The target was a bacterial deaminase, or one domain of it: MANLELINPKSAPKPVGPYSTAVVLNNGFLFLSGQIAIDPKTGEMKGENVKEQAEVIFLNILNILNELGYKKEDIFKCVVYLKKMSDFKDMNSVYESFFEGHKPVRTTVEVSNLPKDALVEIEISAYKG

The starting binder was a 118-residue nanobody: QVKLEESGGGLVQAGGSLRLSCAASGSTFNLRRMGWFRQAPGKEREFVADINFELGLKYYADSVKGRFTIYRDNYKNTVYLQMNSLKPEDTAVYYCNAKLRFSKNRYWGQGTQVTVSS

Computed backbone of the complex, before any changes:
């Protein structure tokens, strides 16, 4: 029996390298590859600033979760990668609005670069038991 | 190509309430964000609130959180700003604002005056 399932959800941008978009463990854990603001239909980056890019990212994450049978409240951990820490307040405003009263554990770091010159990348982990 | 029409301003006593409306018309197909800025006499225009249409995400300036609520009519390109517990410091011209999807350009209304008396 398989202990995990590697999945490229239809609602997600297609992987551009040797990775899967999602893995689901048979105990209900879900891990997503880091998401950048790619329109899954066209493959193009969208959003001219960190706020708009974070909005695209969370829309993509929500659609992936819905396809796989998870809710945003099942997210227990987020890792946020920022090109510039000066963008933290704008990223955080989107994050707060998206999660409302739900508060996953979180790490936020500044990085030297991100794929496709993204301003932000967000990695989530979810669980439903 | 987007035209914004504000309404609902006026004079109100401190502690009172007003509701502003902004209706968008014209080329609204790619309209993704609407909101409000305000400008008090002698001050710079400042952000008040806006709403992202795709996710329904709402954003507020710290000075208005808990007192103001932005919401959208489900059947129209109209947003409302419910302003409760008004203070004299809220006195300003309130400008409706809109952005098209992934555009740097903003569209602005003519403004509506809100005056809060003590």
């Amino acid at each position: 029996m398989a202990n995990l399932e590697l999945i490229n959800p239809k609602s997600a941008p297609k992987p551009v390298g040797p990775y899967s978009t999602a893995v689901v463990l048979n105990n209900g854990f879900l891990f997503l590859s880091g998401q950048i603001a790619i329109d899954p239909k066209t493959g193009e980056m969208k959003g001219e600033n960190v706020k708009e890019q974070a909005e695209v990212i969370f829309l993509n994450i929500l659609n992936i979760l819905n396809e796989l049978g998870y809710k945003k409240e099942d997210i227990f951990k987020c890792v946020v990668y920022l090109k510039k820490m000066s963008d933290f307040k704008d990223m955080n405003s989107v994050y707060e609005s998206f999660f409302e009263g739900h508060k996953p554990v979180r790490t936020t770091v500044e990085v030297s670069n991100l794929p496709k010159d993204a301003l932000v990348e967000i990695e989530i982990s979810a669980y439903k038991g | 190509q987007v035209k914004l029409e504000e309404s609902g301003g006026g004079l109100v006593q401190a502690g009172g309430s007003l509701r502003l409306s902004c209706a968008a018309s014209g080329s609204t197909f790619n309209l993704r964000r609407m909101g409000w800025f305000r400008q008090a006499p002698g001050k710079e225009r400042e952000f008040v609130a806006d709403i992202n249409f795709e996710l329904g995400l709402k954003y507020y300036a710290d000075s208005v959180k808990g007192r103001f609520t932005i919401y959208r009519d489900n059947y129209k390109n109209t947003v409302y700003l419910q302003m409760n517990s008004l203070k004299p410091e809220d006195t300003a011209v309130y400008y409706c604002n809109a952005k098209l999807r992934f555009s740097k350009n903003r569209y602005w209304g003519q403004g509506t005056q809100v005056t809060v008396s003590s």

The site was a mostly helical surface, with charged target residues (Lys51, Glu52, Glu55) beside a hydrophobic patch (Phe58, Leu59, Val94, Phe98) and a loop carrying Lys46 and Glu48. The binder's CDR2 loop supplied most of the contact, helped by Arg33 from CDR1, while CDR3 reached target Glu52 and the nearby loop. Residues are numbered sequentially along each chain, not by an antibody scheme.

All structures and binding outcomes here were computer predictions, not measurements. Each round introduced mutations into the parent sequence, meaning the best design so far, and was judged against it.

In round 1, the R33M+K58N form of the binder was predicted to grip the target far less tightly. Binder Arg33 had formed a salt bridge with target Glu55, despite lying near the like-charged Lys51, and binder Lys58 had made a backbone hydrogen bond to target Ser97. Methionine cannot form a salt bridge, which suggested a cause, but the variant could not be placed reliably and neither mutation was tested alone.

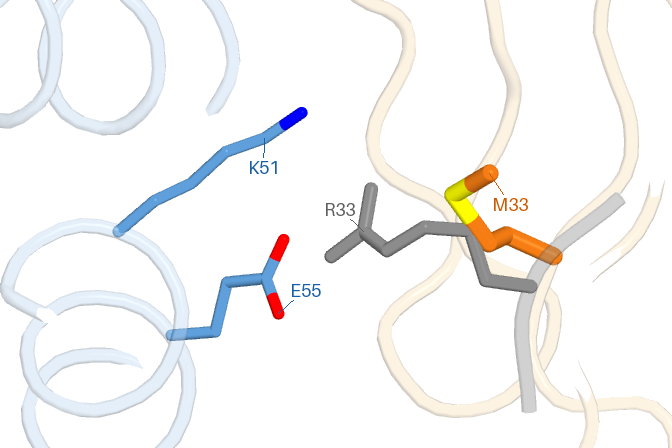
R33M beside target Lys51 and Glu55, with the old side chain in gray, the new one in orange and target residues in blue. These views use one predicted model apiece and draw its polar contacts as dashes; some don't hold up in repeat predictions, and the text doesn't count them.

When R33Y+L55V was introduced in round 2, modelled binding was weakened. Tyrosine removed the charge facing target Glu55, while valine shortened a CDR2 side chain that had rested against target Phe58 and Leu59. Either loss could have mattered, and no dependable structure emerged to separate them.

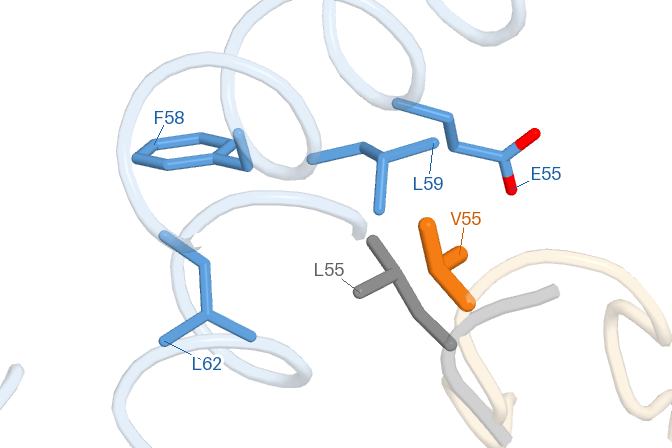
L55V with target Glu55, Phe58, Leu59 and Leu62.

Round 3 tested Y59L+K104S, computed to be much looser than the parent sequence. Binder Tyr59 in CDR2 had lain against target Lys51, Ser93, Val94 and Ser97 and hydrogen-bonded to Glu55, while binder Lys104 in CDR3 had leaned on target Glu48. The new arrangement was uncertain, but leucine offers neither tyrosine's broad ring nor its hydroxyl, and serine lacks lysine's reach.

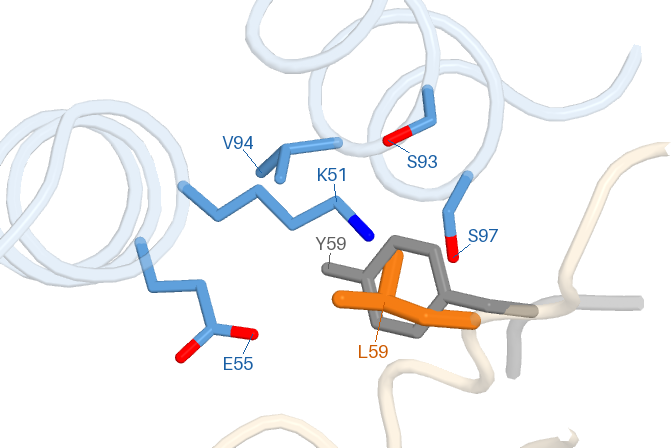
Y59L among target Lys51, Glu55, Ser93, Val94 and Ser97.

In round 4, the complex with the D50N+L57V variant was predicted to hold together far less tightly. In CDR2, Asp50 had formed a salt bridge with target Lys51, and Leu57 had nestled against target Ser97 and Phe98. Although both mutations look conservative, one removes a charge and the other shortens a hydrophobic side chain. The variant had no clear placement on the target.

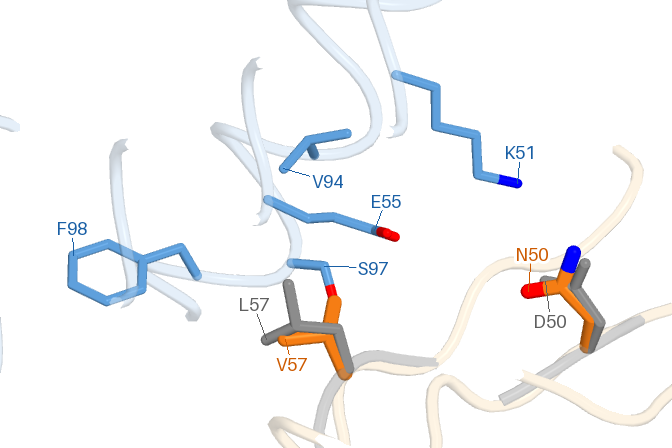
D50N+L57V laid onto the earlier design's pose, with target Lys51, Glu55, Val94, Ser97 and Phe98.

In round 5, L55F+Y59W was expected to lower affinity sharply. Both mutations enlarged side chains already in contact, Leu55 with target Phe58 and Leu59, and Tyr59 with the surface around target Val94. Tryptophan also lacks the hydroxyl suited to target Glu55. Crowding or a lost hydrogen bond was plausible, though the structure was too uncertain to show either.

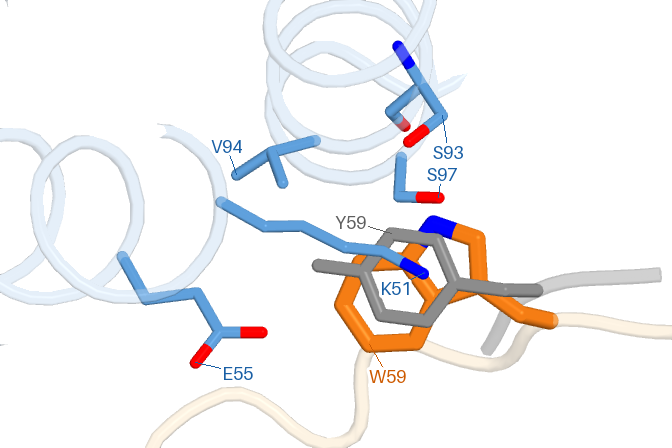
Y59W with target Lys51, Glu55, Ser93, Val94 and Ser97.

The R33K+F102Y form in round 6 was predicted to grip less tightly. Lys33 kept the positive charge but not the bridge to target Glu55, and Tyr102 in CDR3 lost phenylalanine's contact with target Lys46. Binder Asp50 also lost its bridge to target Lys51, and binder Asn52 its packing against Glu55. Arginine's longer, forked side chain may therefore have helped organize this polar cluster.

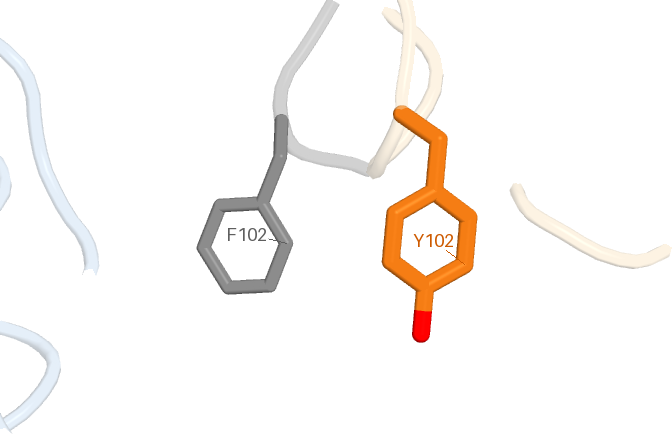
F102Y with the old binder laid onto the new pose and no target residue close enough to draw.

When F102L was introduced in round 7, computed binding was essentially unchanged, and the parent sequence was retained. Leucine made no lasting contact where binder Phe102 had met target Lys46, so the aromatic ring had apparently contributed little.

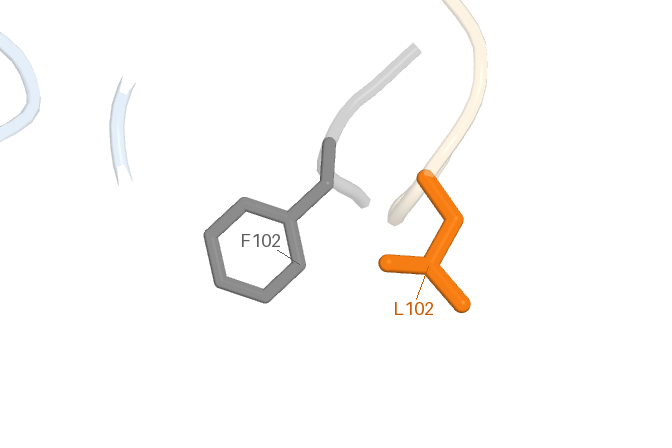
F102L, with the old binder overlaid on the new pose and no target residue within drawing range.

Round 8 tested L57V, predicted to be much looser than the parent sequence. Valine is shorter than leucine and branches nearer the backbone, so it probably could not reproduce the fit against target Ser97 and Phe98, although no reliable structure confirmed this. The mutation was enough to account for round 4, leaving the effect of D50N unknown.

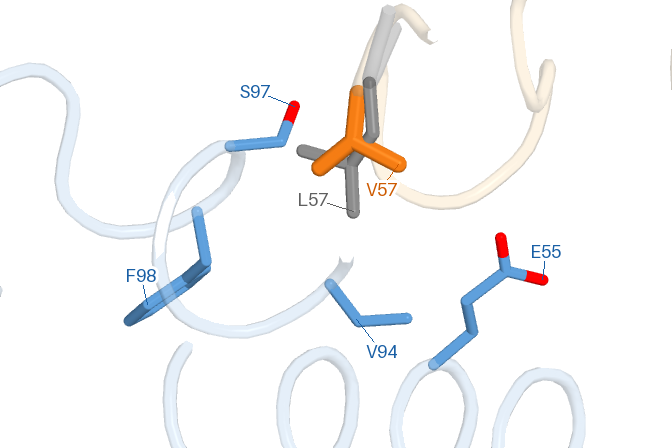
L57V near target Glu55, Val94, Ser97 and Phe98.

In round 9, the complex with the E54Y+L55V variant was modelled as far weaker. Binder Glu54 in CDR2 had only grazed target Leu59, whereas binder Leu55 had sat against both Phe58 and Leu59. The variant's position was unresolved. Valine at 55 had now appeared in two weakened designs, hinting that reach mattered there, but each carried another mutation.

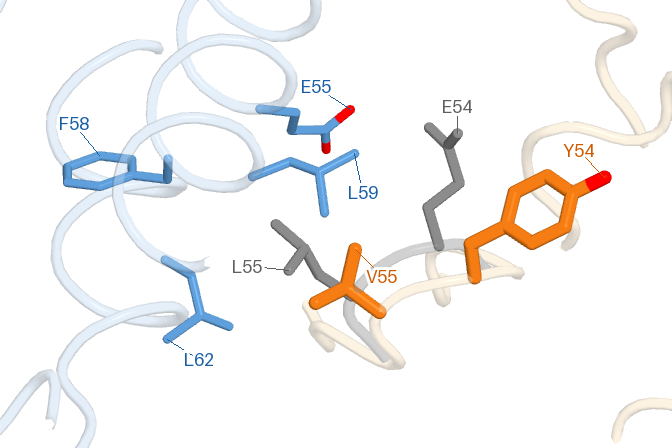
E54Y+L55V laid onto the earlier design's pose, with target Glu55, Phe58, Leu59 and Leu62.

In round 10, F102N was expected to raise affinity, and it entered the parent sequence. Where phenylalanine had simply rested against target Lys46, asparagine formed a hydrogen bond with it. A salt bridge also appeared between binder framework Asp62 and target Lys89. Since leucine had made little difference, a small polar group seemed to suit this charged loop better than a hydrophobic one.

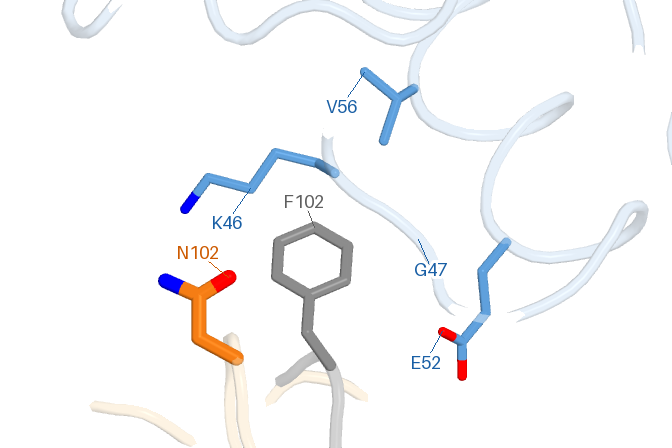
F102N with target Lys46, Gly47, Glu52 and Val56.

The R32F+L55M form in round 11 was predicted to grip more tightly, and both mutations were carried forward. Binder Met55 kept leucine's contacts with target Phe58 and Leu59 and extended to Glu55 and Phe98. CDR1 position 32 stayed marginal, brushing target Val56 as arginine and Glu52 as phenylalanine. Methionine's long, flexible chain offered the more visible explanation, though the gain belonged to the pair.

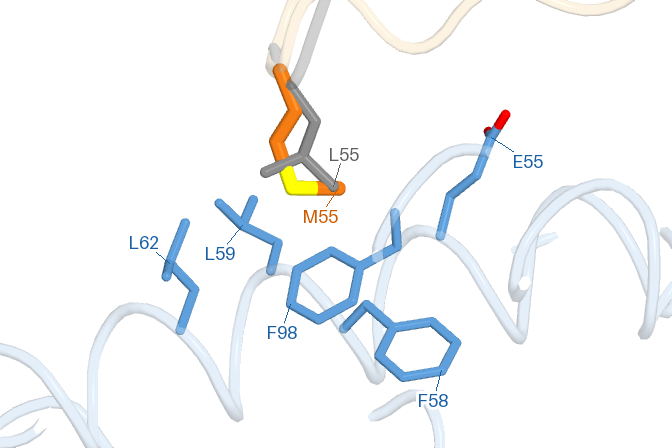
L55M with target Glu55, Phe58, Leu59, Leu62 and Phe98.

When L57I was introduced in round 12, predicted binding was greatly weakened. Isoleucine matches leucine in size but, like valine, branches next to the backbone. The variant could not be positioned with confidence, yet the two results together suggested that the surface at target Ser97 and Phe98 selected for shape as well as hydrophobicity.

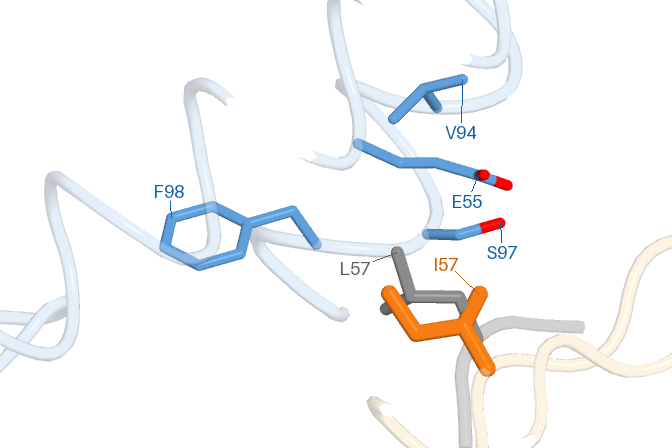
L57I near target Glu55, Val94, Ser97 and Phe98.

Round 13 tested F29S+S103T, computed to be tighter than the parent sequence, which it replaced. CDR1 position 29 had no persistent target contact before or after, and CDR3 position 103 only skimmed target Glu48 as either serine or threonine. The contacts did not explain this gain.

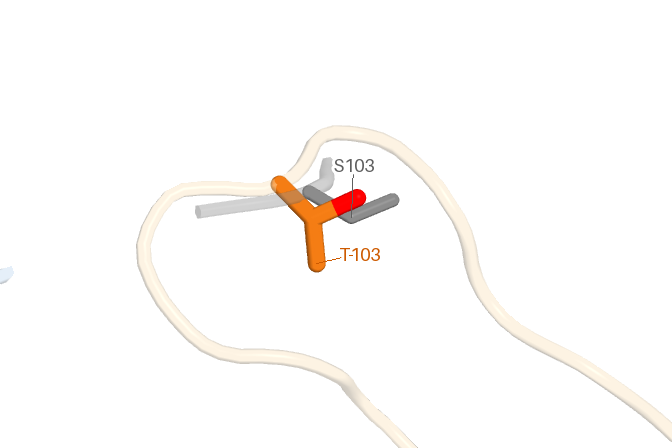
S103T, with no target residue close enough to draw.

In round 14, the complex with the Y59S+K99L variant was predicted to be far less tight. Binder Tyr59 had spanned the surface from target Lys51 and Glu55 to Ser97, and CDR3 Lys99 by then formed salt bridges with target Glu48 and Glu52. No trustworthy structure emerged, but serine seemed too small for the first role, and uncharged leucine could not fill the second.

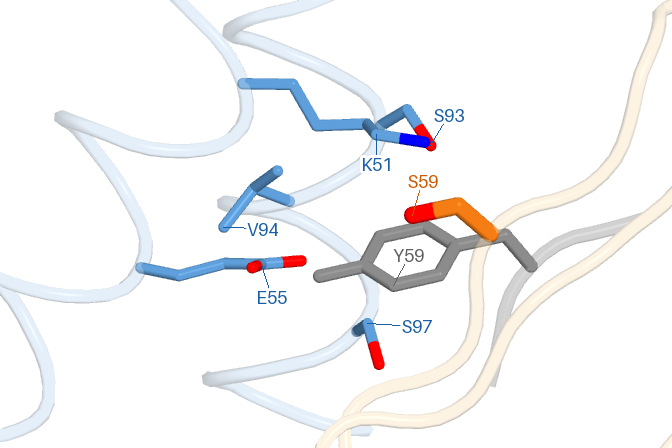
Y59S among target Lys51, Glu55, Ser93, Val94 and Ser97.

In round 15, F32Y+Y59H was expected to lower affinity steeply. Binder Phe32 had made only glancing contact with target Glu52, so the extensively engaged Tyr59 was the likelier source. Histidine is aromatic and can hydrogen-bond, but its smaller ring may not have reached target Glu55 while covering the same surface. The variant's placement remained uncertain.

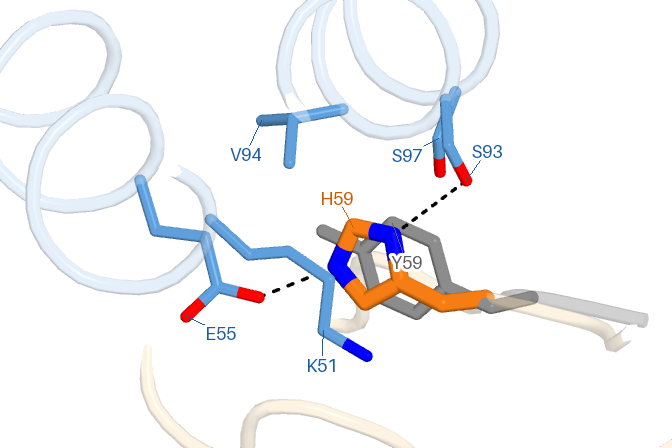
Y59H with target Lys51, Glu55, Ser93, Val94 and Ser97.

The R33G+N52S form in round 16 was predicted to grip far less tightly. Gly33 lost the salt bridge to target Glu55, while Ser52 in CDR2 kept asparagine's hydrogen bond to that residue but not its packing. Binder Met55 also lost contact with Glu55, and binder Asp62 its bridge to target Lys89. New packing of binder Phe32 and Leu57 against target Glu52 and Glu55, respectively, apparently did not compensate.

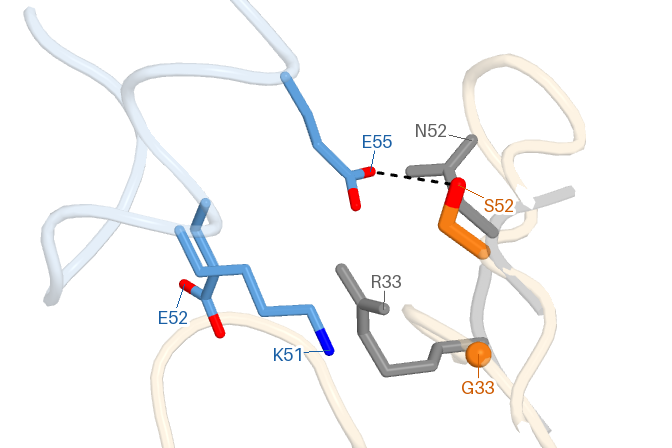
R33G+N52S with target Lys51, Glu52 and Glu55.

The best design overall came from round 13 and carried F29S+R32F+L55M+F102N+S103T: QVKLEESGGGLVQAGGSLRLSCAASGSTSNLFRMGWFRQAPGKEREFVADINFEMGLKYYADSVKGRFTIYRDNYKNTVYLQMNSLKPEDTAVYYCNAKLRNTKNRYWGQGTQVTVSS

It was predicted to bind far better than the starting nanobody, with moderate confidence in the modelled interface. The original core contacts remained, and binder Glu54, Asp62 and Lys65 formed salt bridges with target Lys46, Lys89 and Glu96, respectively. The Asn102 hydrogen bond from round 10 was no longer evident, and binder Arg101 lay near the like-charged target Lys46.

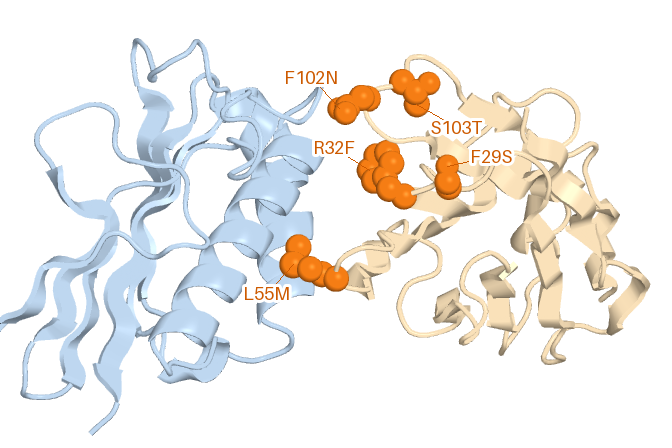
The whole final complex, with the target in pale blue, the binder in pale orange and side chains that differ from the start as orange spheres.

For this target, the predictions favored a closely fitted CDR2: leucine at 57 against target Ser97 and Phe98, tyrosine at 59 for broad packing and a hydrogen bond to target Glu55, and a flexible hydrophobic residue such as methionine at 55. Around that core they favored complementary polar groups, with binder Arg33 and Asn52 meeting target Glu55, binder Asp50 meeting target Lys51, and binder Lys99 meeting target Glu48 and Glu52. At the edge, position 102 did best with a small polar side chain.

The predictions most clearly disfavored valine or isoleucine at 57, each tested alone. They also went against every design that replaced Arg33 or Tyr59, put valine or phenylalanine at 55, or removed the charge at 50 or 99, although those warnings rested on paired mutations and were less certain for any single position.